# Design review of an antibody Fv against an adenylate-forming enzyme

The target was a class I adenylate-forming enzyme family protein from Actinomycetes, possibly a single domain of it: TKDADGYYTIVDRKKDLIIRGGYNVYPREVEEILYQHPAVAEAAVIGIQHAELGEEVGAAVALKPGAEVDPEELKNFVRDRLAAYKYPRSVWLVDALPKGPTGKILRRKVERSE

The starting antibody Fv had these heavy (HC) and light (LC) chains: VH: QVQLVQSGAEVKKPGSSVKVSCKASGYTSTYATIHWVRQAPGQGLEWMGWILLYNGATQYNEKFKGRVTITADKSTSTAYMELSSLRSEDTAVYYCARVTNGRAYWGQGTTVTVSS VL: DIQMTQSPSSLSASVGDRVTITCKASQNVEEFVAWYQQKPGKAPKSLISSASTLHSGVPSRFSGSGSGTDFTLTISSLQPEDFATYFCQQDFSNPRTFGQGTKVEIK

Predicted starting complex, target first:
């Protein structure tokens, strides 16, 4: 259906599907794996514009208080647990993820850091 | 140091089931992802599926879906693979493996022989 | 399913020889190919991940290369402990699949 602004693109919707080089990647599947990492408090998986693949997989991650983790560890955590086309090639750490009035994470407002 | 210790060899009749255990010890065993792979005599390796010990999440190779059940006991850091409706072609060595950063650490293998 | 085809299926070589084993994927798997060594009666041992990343503790005479569909494992100077069967494996897509193996035998 049409939203309030009437605008749809794969990037703008930040929906339940990333198409990476013809392969379907579901952000929730990747997020659920990321949530299993002991350092992770919140995660939002999004598609990033990619010249050759159409989209690449990226993830914004907020860590638990006092936790420290190399973003490469988070990438490998997913890689070890899912098919390799699904793991995020970019992981950036954020203080907090953007949320709506109900407190739910708004994937469409997640911005790549760098 | 991560170690994976599997249950002992089994001889089974066609139509029965087998349940193989794989106990993970050492660092991070609660968060380990355990893969199951089998190797029939003189054959290559065949991936069966994986389980995340922490929460029991699984994925299966479609070839085995319906006959294989992978489970875990988080309190003992043990994964289990049960294969039902055994046939002679299920005769193989069954391995569990922990995969970390693309490197697999393998259990010693469990020989399952299916014969009438 | 992505089929992994190794060649040769077996080879005979002498200590000191350079050995090359190839692996071809039925479709693009990017760099997501691993190599394993297996000795008789033993579990496989990881040698290389991501086509070319040598795991710690693996001798430097082992190297891997390739991307896309064509991959190579090279042993630069074969040692007595290297006589084994070698497998490639893709983890780009599930199900993860293995090559049929290459047996390296003493000549």
């Amino acid at each position: 259906t049409k939203d309030a602004d009437g605008y749809y693109t794969i990037v703008d919707r930040k929906k339940d599907l990333i198409i990476r080089g013809g392969y379907n990647v579901y952000p929730r599947e990747v997020e659920e794996i990321l949530y299993q990492h002991p350092a992770v408090a919140e995660a939002a998986v999004i598609g990033i514009q990619h010249a050759e693949l159409g989209e690449e997989v990226g993830a914004a991650v907020a860590l638990k208080p006092g936790a420290e983790v190399d973003p490469e560890e988070l990438k490998n955590f997913v890689r070890d647990r899912l098919a390799a086309y699904k793991y995020p090639r970019s992981v950036w750490l954020v203080d907090a993820l953007p949320k709506g009035p109900t407190g739910k994470i708004l994937r469409r407002k997640v911005e790549r850091s760098e | 140091q991560v170690q994976l210790v599997q249950s002992g060899a089994e001889v089974k009749k066609p139509g029965s089931s087998v349940k193989v255990s794989c106990k993970a010890s050492g660092y991070t065993s609660t968060y380990a992802t355990i893969h199951w792979v089998r190797q029939a005599p003189g054959q290559g390796l065949e991936w069966m599926g994986w389980i995340l010990l922490y929460n029991g999440a699984t994925q299966y190779n479609e070839k085995f879906k319906g006959r294989v059940t992978i489970t875990a006991d988080k309190s003992t850091s043990t994964a289990y693979m049960e294969l039902s409706s055994l046939r002679s072609e299920d005769t193989a060595v069954y391995y569990c493996a922990r995969v970390t950063n693309g490197r697999a650490y393998w259990g010693q293998g469990t020989t399952v022989t299916v014969s009438s | 399913d992505i089929q992994m085809t190794q060649s040769p299926s077996s080879l005979s070589a002498s200590v000191g020889d350079r050995v090359t084993i190839t692996c071809k994927a039925s479709q693009n798997v990017e760099e997501f190919v691993a190599w394993y060594q297996q000795k008789p009666g033993k579990a496989p041992k990881s040698l290389i991940s991501s086509a070319s990343t040598l795991h710690s503790g693996v001798p430097s005479r082992f190297s891997g290369s390739g991307s896309g569909t064509d991959f190579t494992l090279t042993i630069s100077s074969l040692q007595p402990e290297d006589f084994a069967t070698y497998f490639c494996q893709q983890d780009f897509s599930n199900p993860r699949t293995f090559g049929q193996g290459t047996k390296v035998e003493i000549k």

The target site centred on a mostly helical stretch from Asn76 to Tyr85, flanked by Ile33 and Gln36 in helix, Arg20 and Tyr23 in strand, and Tyr87 and Arg89 in a loop. Numbering runs sequentially along each chain shown, without an antibody scheme. All structures and binding effects here, however plausible, were computed and not measured.

Round 1. HC tyrosine 54 to arginine was paired with LC phenylalanine 92 to leucine. The starting design had no reliable pose, so neither old residue had known partners. Predicted affinity was lower. The variant had no reliable pose either, and neither replacement could be singled out.

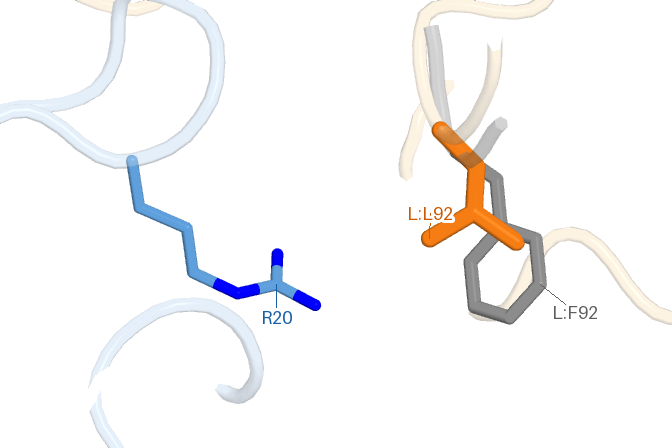
LC phenylalanine 92 to leucine near target Arg20, with the old side chain gray, the new one orange and the target blue. In every panel, a dashed line is a polar contact in that particular model; the discussion ignores those that don't recur across predictions.

Round 2. HC valine 99 to aspartate put a charge into CDR-H3, at a position with no established contacts. Computed binding went down, and the placement of the Fv remained uncertain.

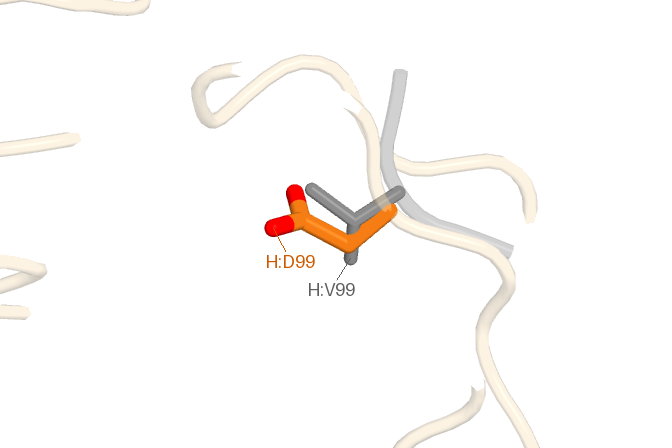
HC valine 99 to aspartate, with no target residue close enough to draw.

Round 3. HC leucine 52 to valine shortened a CDR-H2 side chain whose partners were unknown. This was expected to hurt, though no dependable contacts were available to say why.

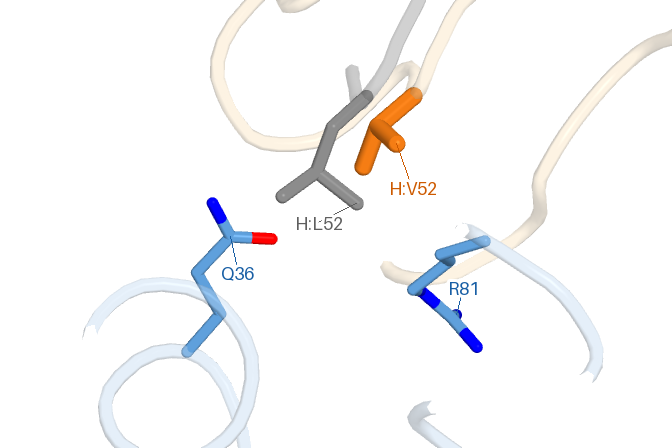
HC leucine 52 to valine, with target Gln36 and Arg81.

Round 4. LC asparagine 94 to valine made a CDR-L3 position hydrophobic, again with no known contacts. Predicted affinity was lower, and the pose stayed unresolved.

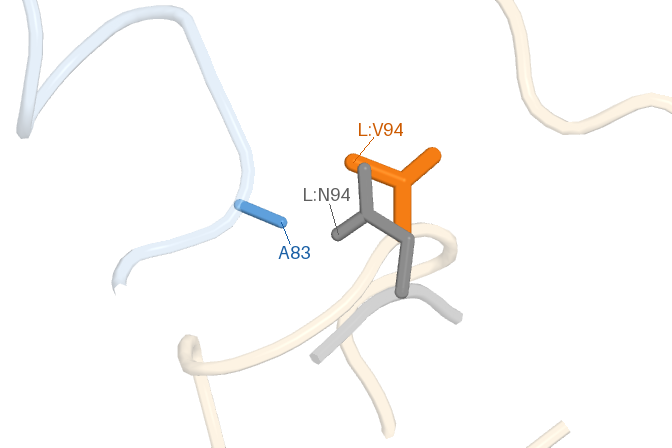
LC asparagine 94 to valine, beside target Ala83.

Round 5. HC threonine 33 to tyrosine and HC asparagine 101 to arginine enlarged side chains in CDR-H1 and CDR-H3, neither yet placed against the target. Computed binding fell for the pair, with no convincing pose.

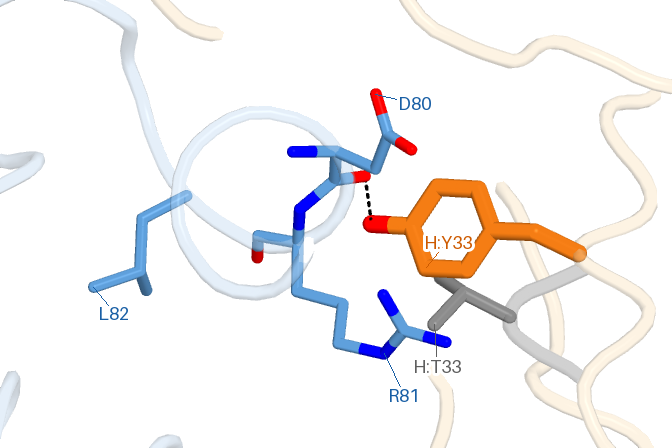
HC threonine 33 to tyrosine, with target Asp80, Arg81 and Leu82.

Round 6. HC threonine 33 to tyrosine was tried alone on the same unplaced start. It too was expected to hurt. No firm pose emerged, but the tyrosine was evidently unfavorable even without HC Arg101.

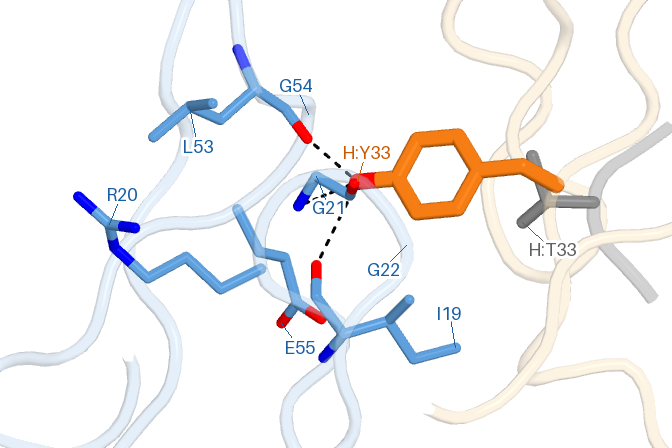
HC threonine 33 to tyrosine, with target Ile19 to Gly22 and Leu53 to Glu55.

Round 7. LC phenylalanine 92 to valine removed a CDR-L3 ring whose partners were still unknown. Predicted affinity was lower, without a pose to explain it. The start remained the best design so far.

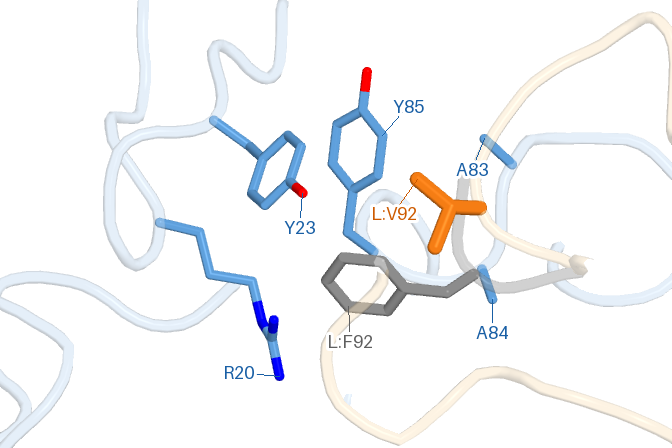
LC phenylalanine 92 to valine, with target Arg20, Tyr23, Ala83, Ala84 and Tyr85.

Round 8. HC glycine 102 to glutamine added a side chain to CDR-H3 where no contacts had been defined. Computed binding went up, and the Fv took a credible pose. HC Gln102 hydrogen-bonded to target Asn76 and Asp80, lay against Arg79, and shared a backbone hydrogen bond with Asp80. An amide that both donates and accepts hydrogen bonds probably anchored the loop on this polar helix. The replacement was kept.

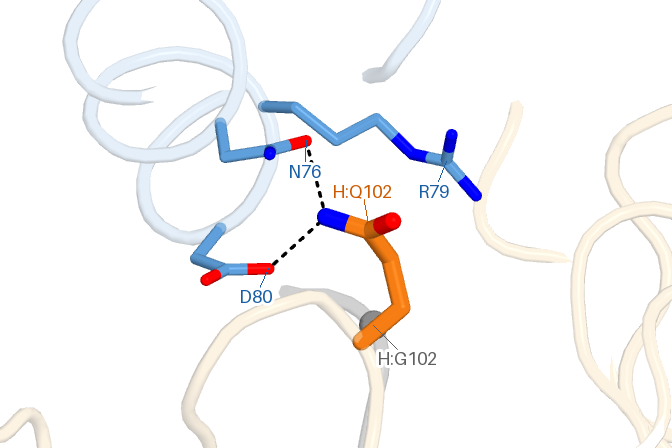
HC glycine 102 to glutamine, with target Asn76, Arg79 and Asp80.

Round 9. HC serine 29 to phenylalanine changed a CDR-H1 residue that had no consistent contact with the target. Predicted affinity was about the same. The ring found no lasting partner either, which likely explained the indifference, and it was not kept.

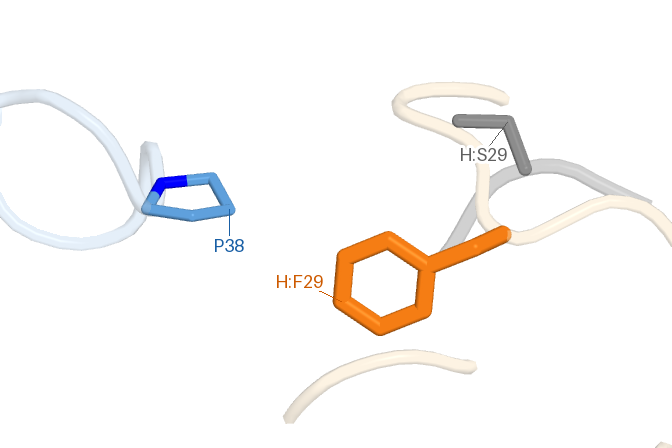
HC serine 29 to phenylalanine, near target Pro38.

Round 10. HC threonine 33 to lysine replaced a residue that hydrogen-bonded to target Arg81. Computed binding dropped sharply, and the pose became unreliable. Lysine may have been repelled by the arginine, but tyrosine had also fared worse here, so the broader inference was that the position needed a small side chain.

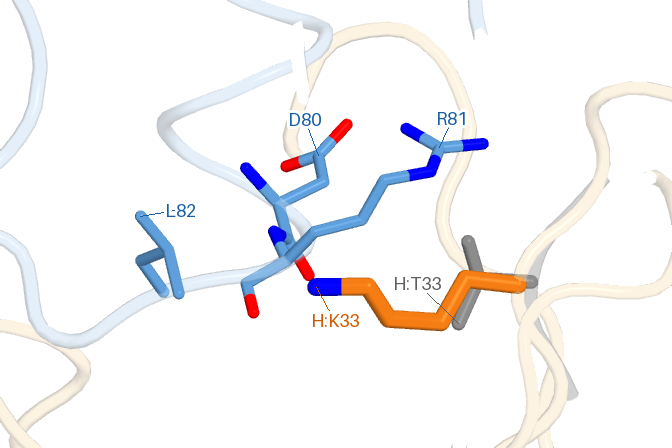
HC threonine 33 to lysine, with target Asp80, Arg81 and Leu82.

Round 11. LC phenylalanine 92 to arginine altered a residue that rested on target Tyr23 and Tyr85 and made backbone-to-backbone hydrogen bonds with Ala84 and Tyr85. This was expected to hurt badly. No trustworthy pose remained. Taken with the valine and the paired leucine result, this suggested that the target's tyrosines favored an aromatic partner, which perhaps also held the loop backbone in register.

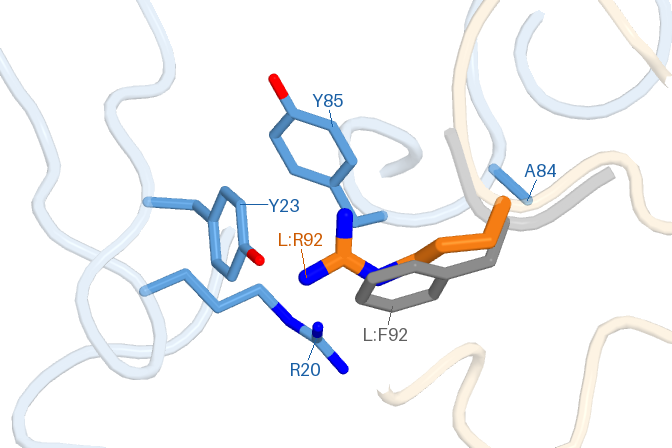
LC phenylalanine 92 to arginine, with target Arg20, Tyr23, Ala84 and Tyr85.

Round 12. LC serine 93 to arginine lengthened a residue that only grazed target Ala83 and Tyr85. Predicted affinity was higher. LC Arg93 lay against target Tyr23 and Tyr85, plausibly because its long chain and flat, charged end suited aromatic rings. Elsewhere, HC Thr33 traded its hydrogen bond to target Arg81 for one to the Asp80 backbone, while HC Trp50 met target Leu82 and HC Leu52 met target Arg81. This became the best design so far.

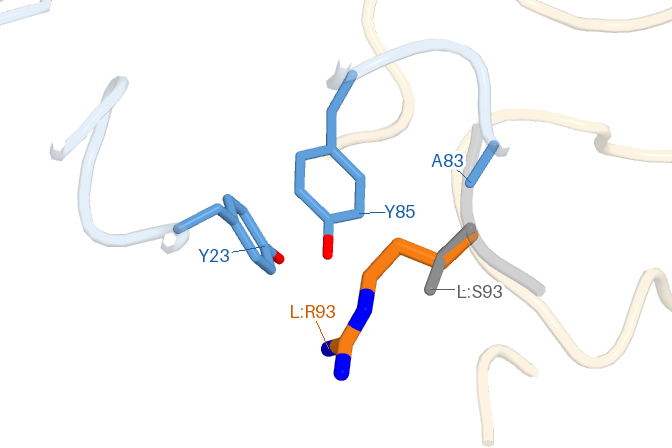
LC serine 93 to arginine, with target Tyr23, Ala83 and Tyr85.

Round 13. HC asparagine 101 to serine came with LC phenylalanine 32 to tyrosine. The asparagine had a backbone hydrogen bond with target Asp80, and the phenylalanine nestled against target Arg79, Ala84 and Tyr87. Computed binding fell steeply, and the Fv lost its defined placement. An added hydroxyl might have crowded the ring's niche, or serine might have reshaped CDR-H3, but the effects could not be separated.

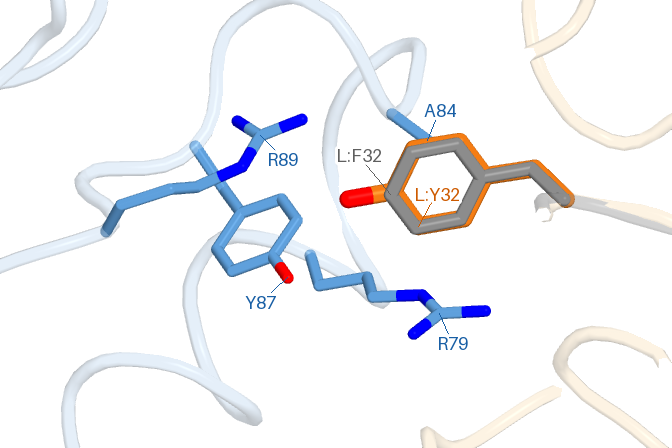
LC phenylalanine 32 to tyrosine, with target Arg79, Ala84, Tyr87 and Arg89.

Round 14. HC valine 99 to threonine was combined with LC asparagine 94 to aspartate. The valine pressed against target Asp80, and the asparagine just brushed target Ala83. The pair was expected to help, and both were carried forward. The new residues kept the same contacts, while the HC contacts gained in round 12 disappeared, so contacts did not explain the gain. Threonine may have suited target Asp80 by being polar but uncharged, unlike the aspartate of round 2, though neither replacement could take the credit alone.

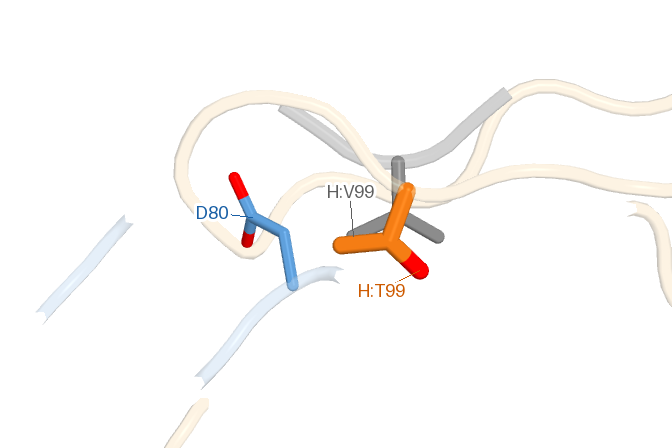
HC valine 99 to threonine, beside target Asp80.

Round 15. HC asparagine 55 to threonine changed a CDR-H2 residue in marginal contact with target Glu32. Computed binding was essentially unchanged. The threonine leaned on target Gln36 instead, apparently an even trade at the rim of the site, and the asparagine stayed.

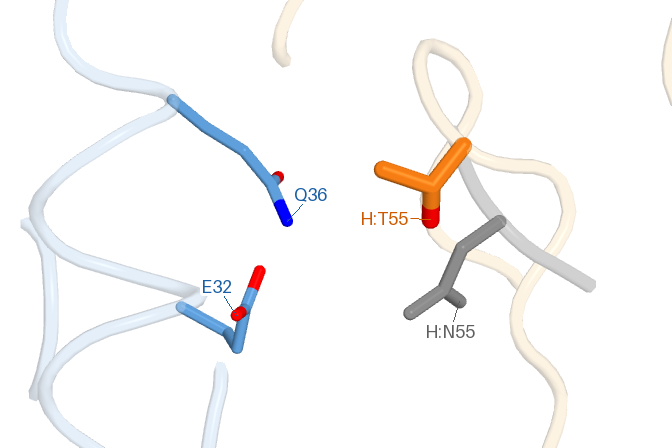
HC asparagine 55 to threonine, with target Glu32 and Gln36.

Round 16. HC tyrosine 54 to phenylalanine accompanied LC phenylalanine 32 to isoleucine. The tyrosine lay on target Gln36, and the LC ring on target Arg79, Ala84 and Tyr87. Predicted affinity was far lower, with no dependable pose. Both variants that altered LC Phe32 had now lost their placement, suggesting a close fit there, although each carried a second replacement.

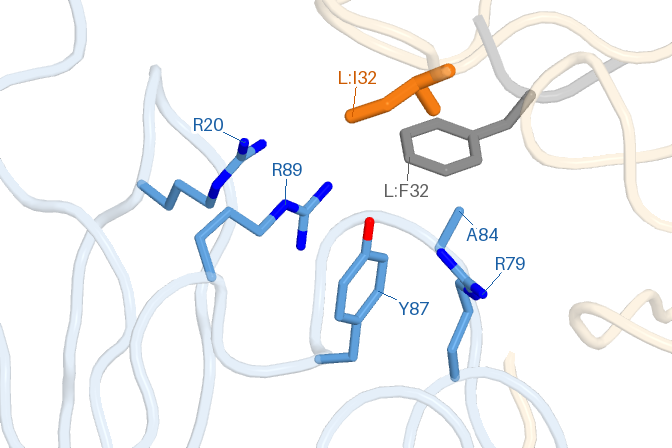
LC phenylalanine 32 to isoleucine, with target Arg20, Arg79, Ala84, Tyr87 and Arg89.

Round 17. HC threonine 100 to glutamate changed a CDR-H3 residue that scarcely reached target Asp80. Computed binding went up. HC Glu100 formed a salt bridge with target Arg81, which presumably outweighed the like charge of nearby Asp80. HC Thr33 also settled against target Arg81, HC Trp50 regained target Leu82, and LC Ser50 hydrogen-bonded to target Arg79. The replacement was kept.

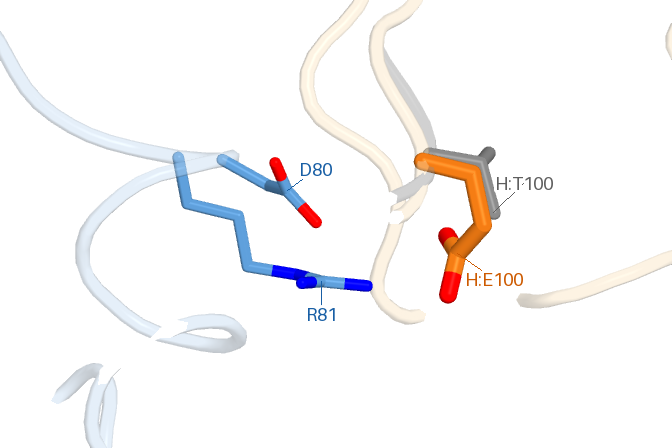
HC threonine 100 to glutamate, with target Asp80 and Arg81.

The best design overall came from round 17 and carried HC Thr99, Glu100 and Gln102 with LC Arg93 and Asp94. Its predicted affinity was far higher than that of the start, and its modelled interface was well defined.

The final sequences were: VH: QVQLVQSGAEVKKPGSSVKVSCKASGYTSTYATIHWVRQAPGQGLEWMGWILLYNGATQYNEKFKGRVTITADKSTSTAYMELSSLRSEDTAVYYCARTENQRAYWGQGTTVTVSS VL: DIQMTQSPSSLSASVGDRVTITCKASQNVEEFVAWYQQKPGKAPKSLISSASTLHSGVPSRFSGSGSGTDFTLTISSLQPEDFATYFCQQDFRDPRTFGQGTKVEIK

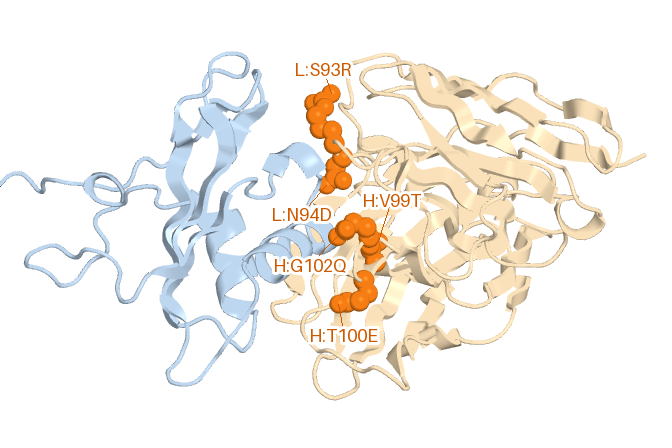
The whole final complex, with the target pale blue, the binder pale orange and the side chains that differ from the start as orange spheres.

On the target's central helix, the predictions favored a neutral hydrogen-bonding side chain at HC 102 for Asn76 and Asp80, and a compact, uncharged one at HC 99. They favored an acid at HC 100 and a small threonine at HC 33, both facing target Arg81. Acids retained from the start met the site's other arginines, with LC Asp91 bridging to target Arg79 and LC Glu30 to target Arg20 and Arg89, though neither was varied.

Against target Tyr23 and Tyr85, the predictions favored phenylalanine at LC 92 beside arginine at LC 93. On weaker, paired evidence, they also favored keeping LC Phe32 against target Arg79, Ala84 and Tyr87. HC 29 and HC 55 offered nothing with the replacements tried. The changes to avoid, as modelled, were large side chains at HC 33, loss of the ring at LC 92, aspartate at HC 99, and valine at HC 52 or LC 94.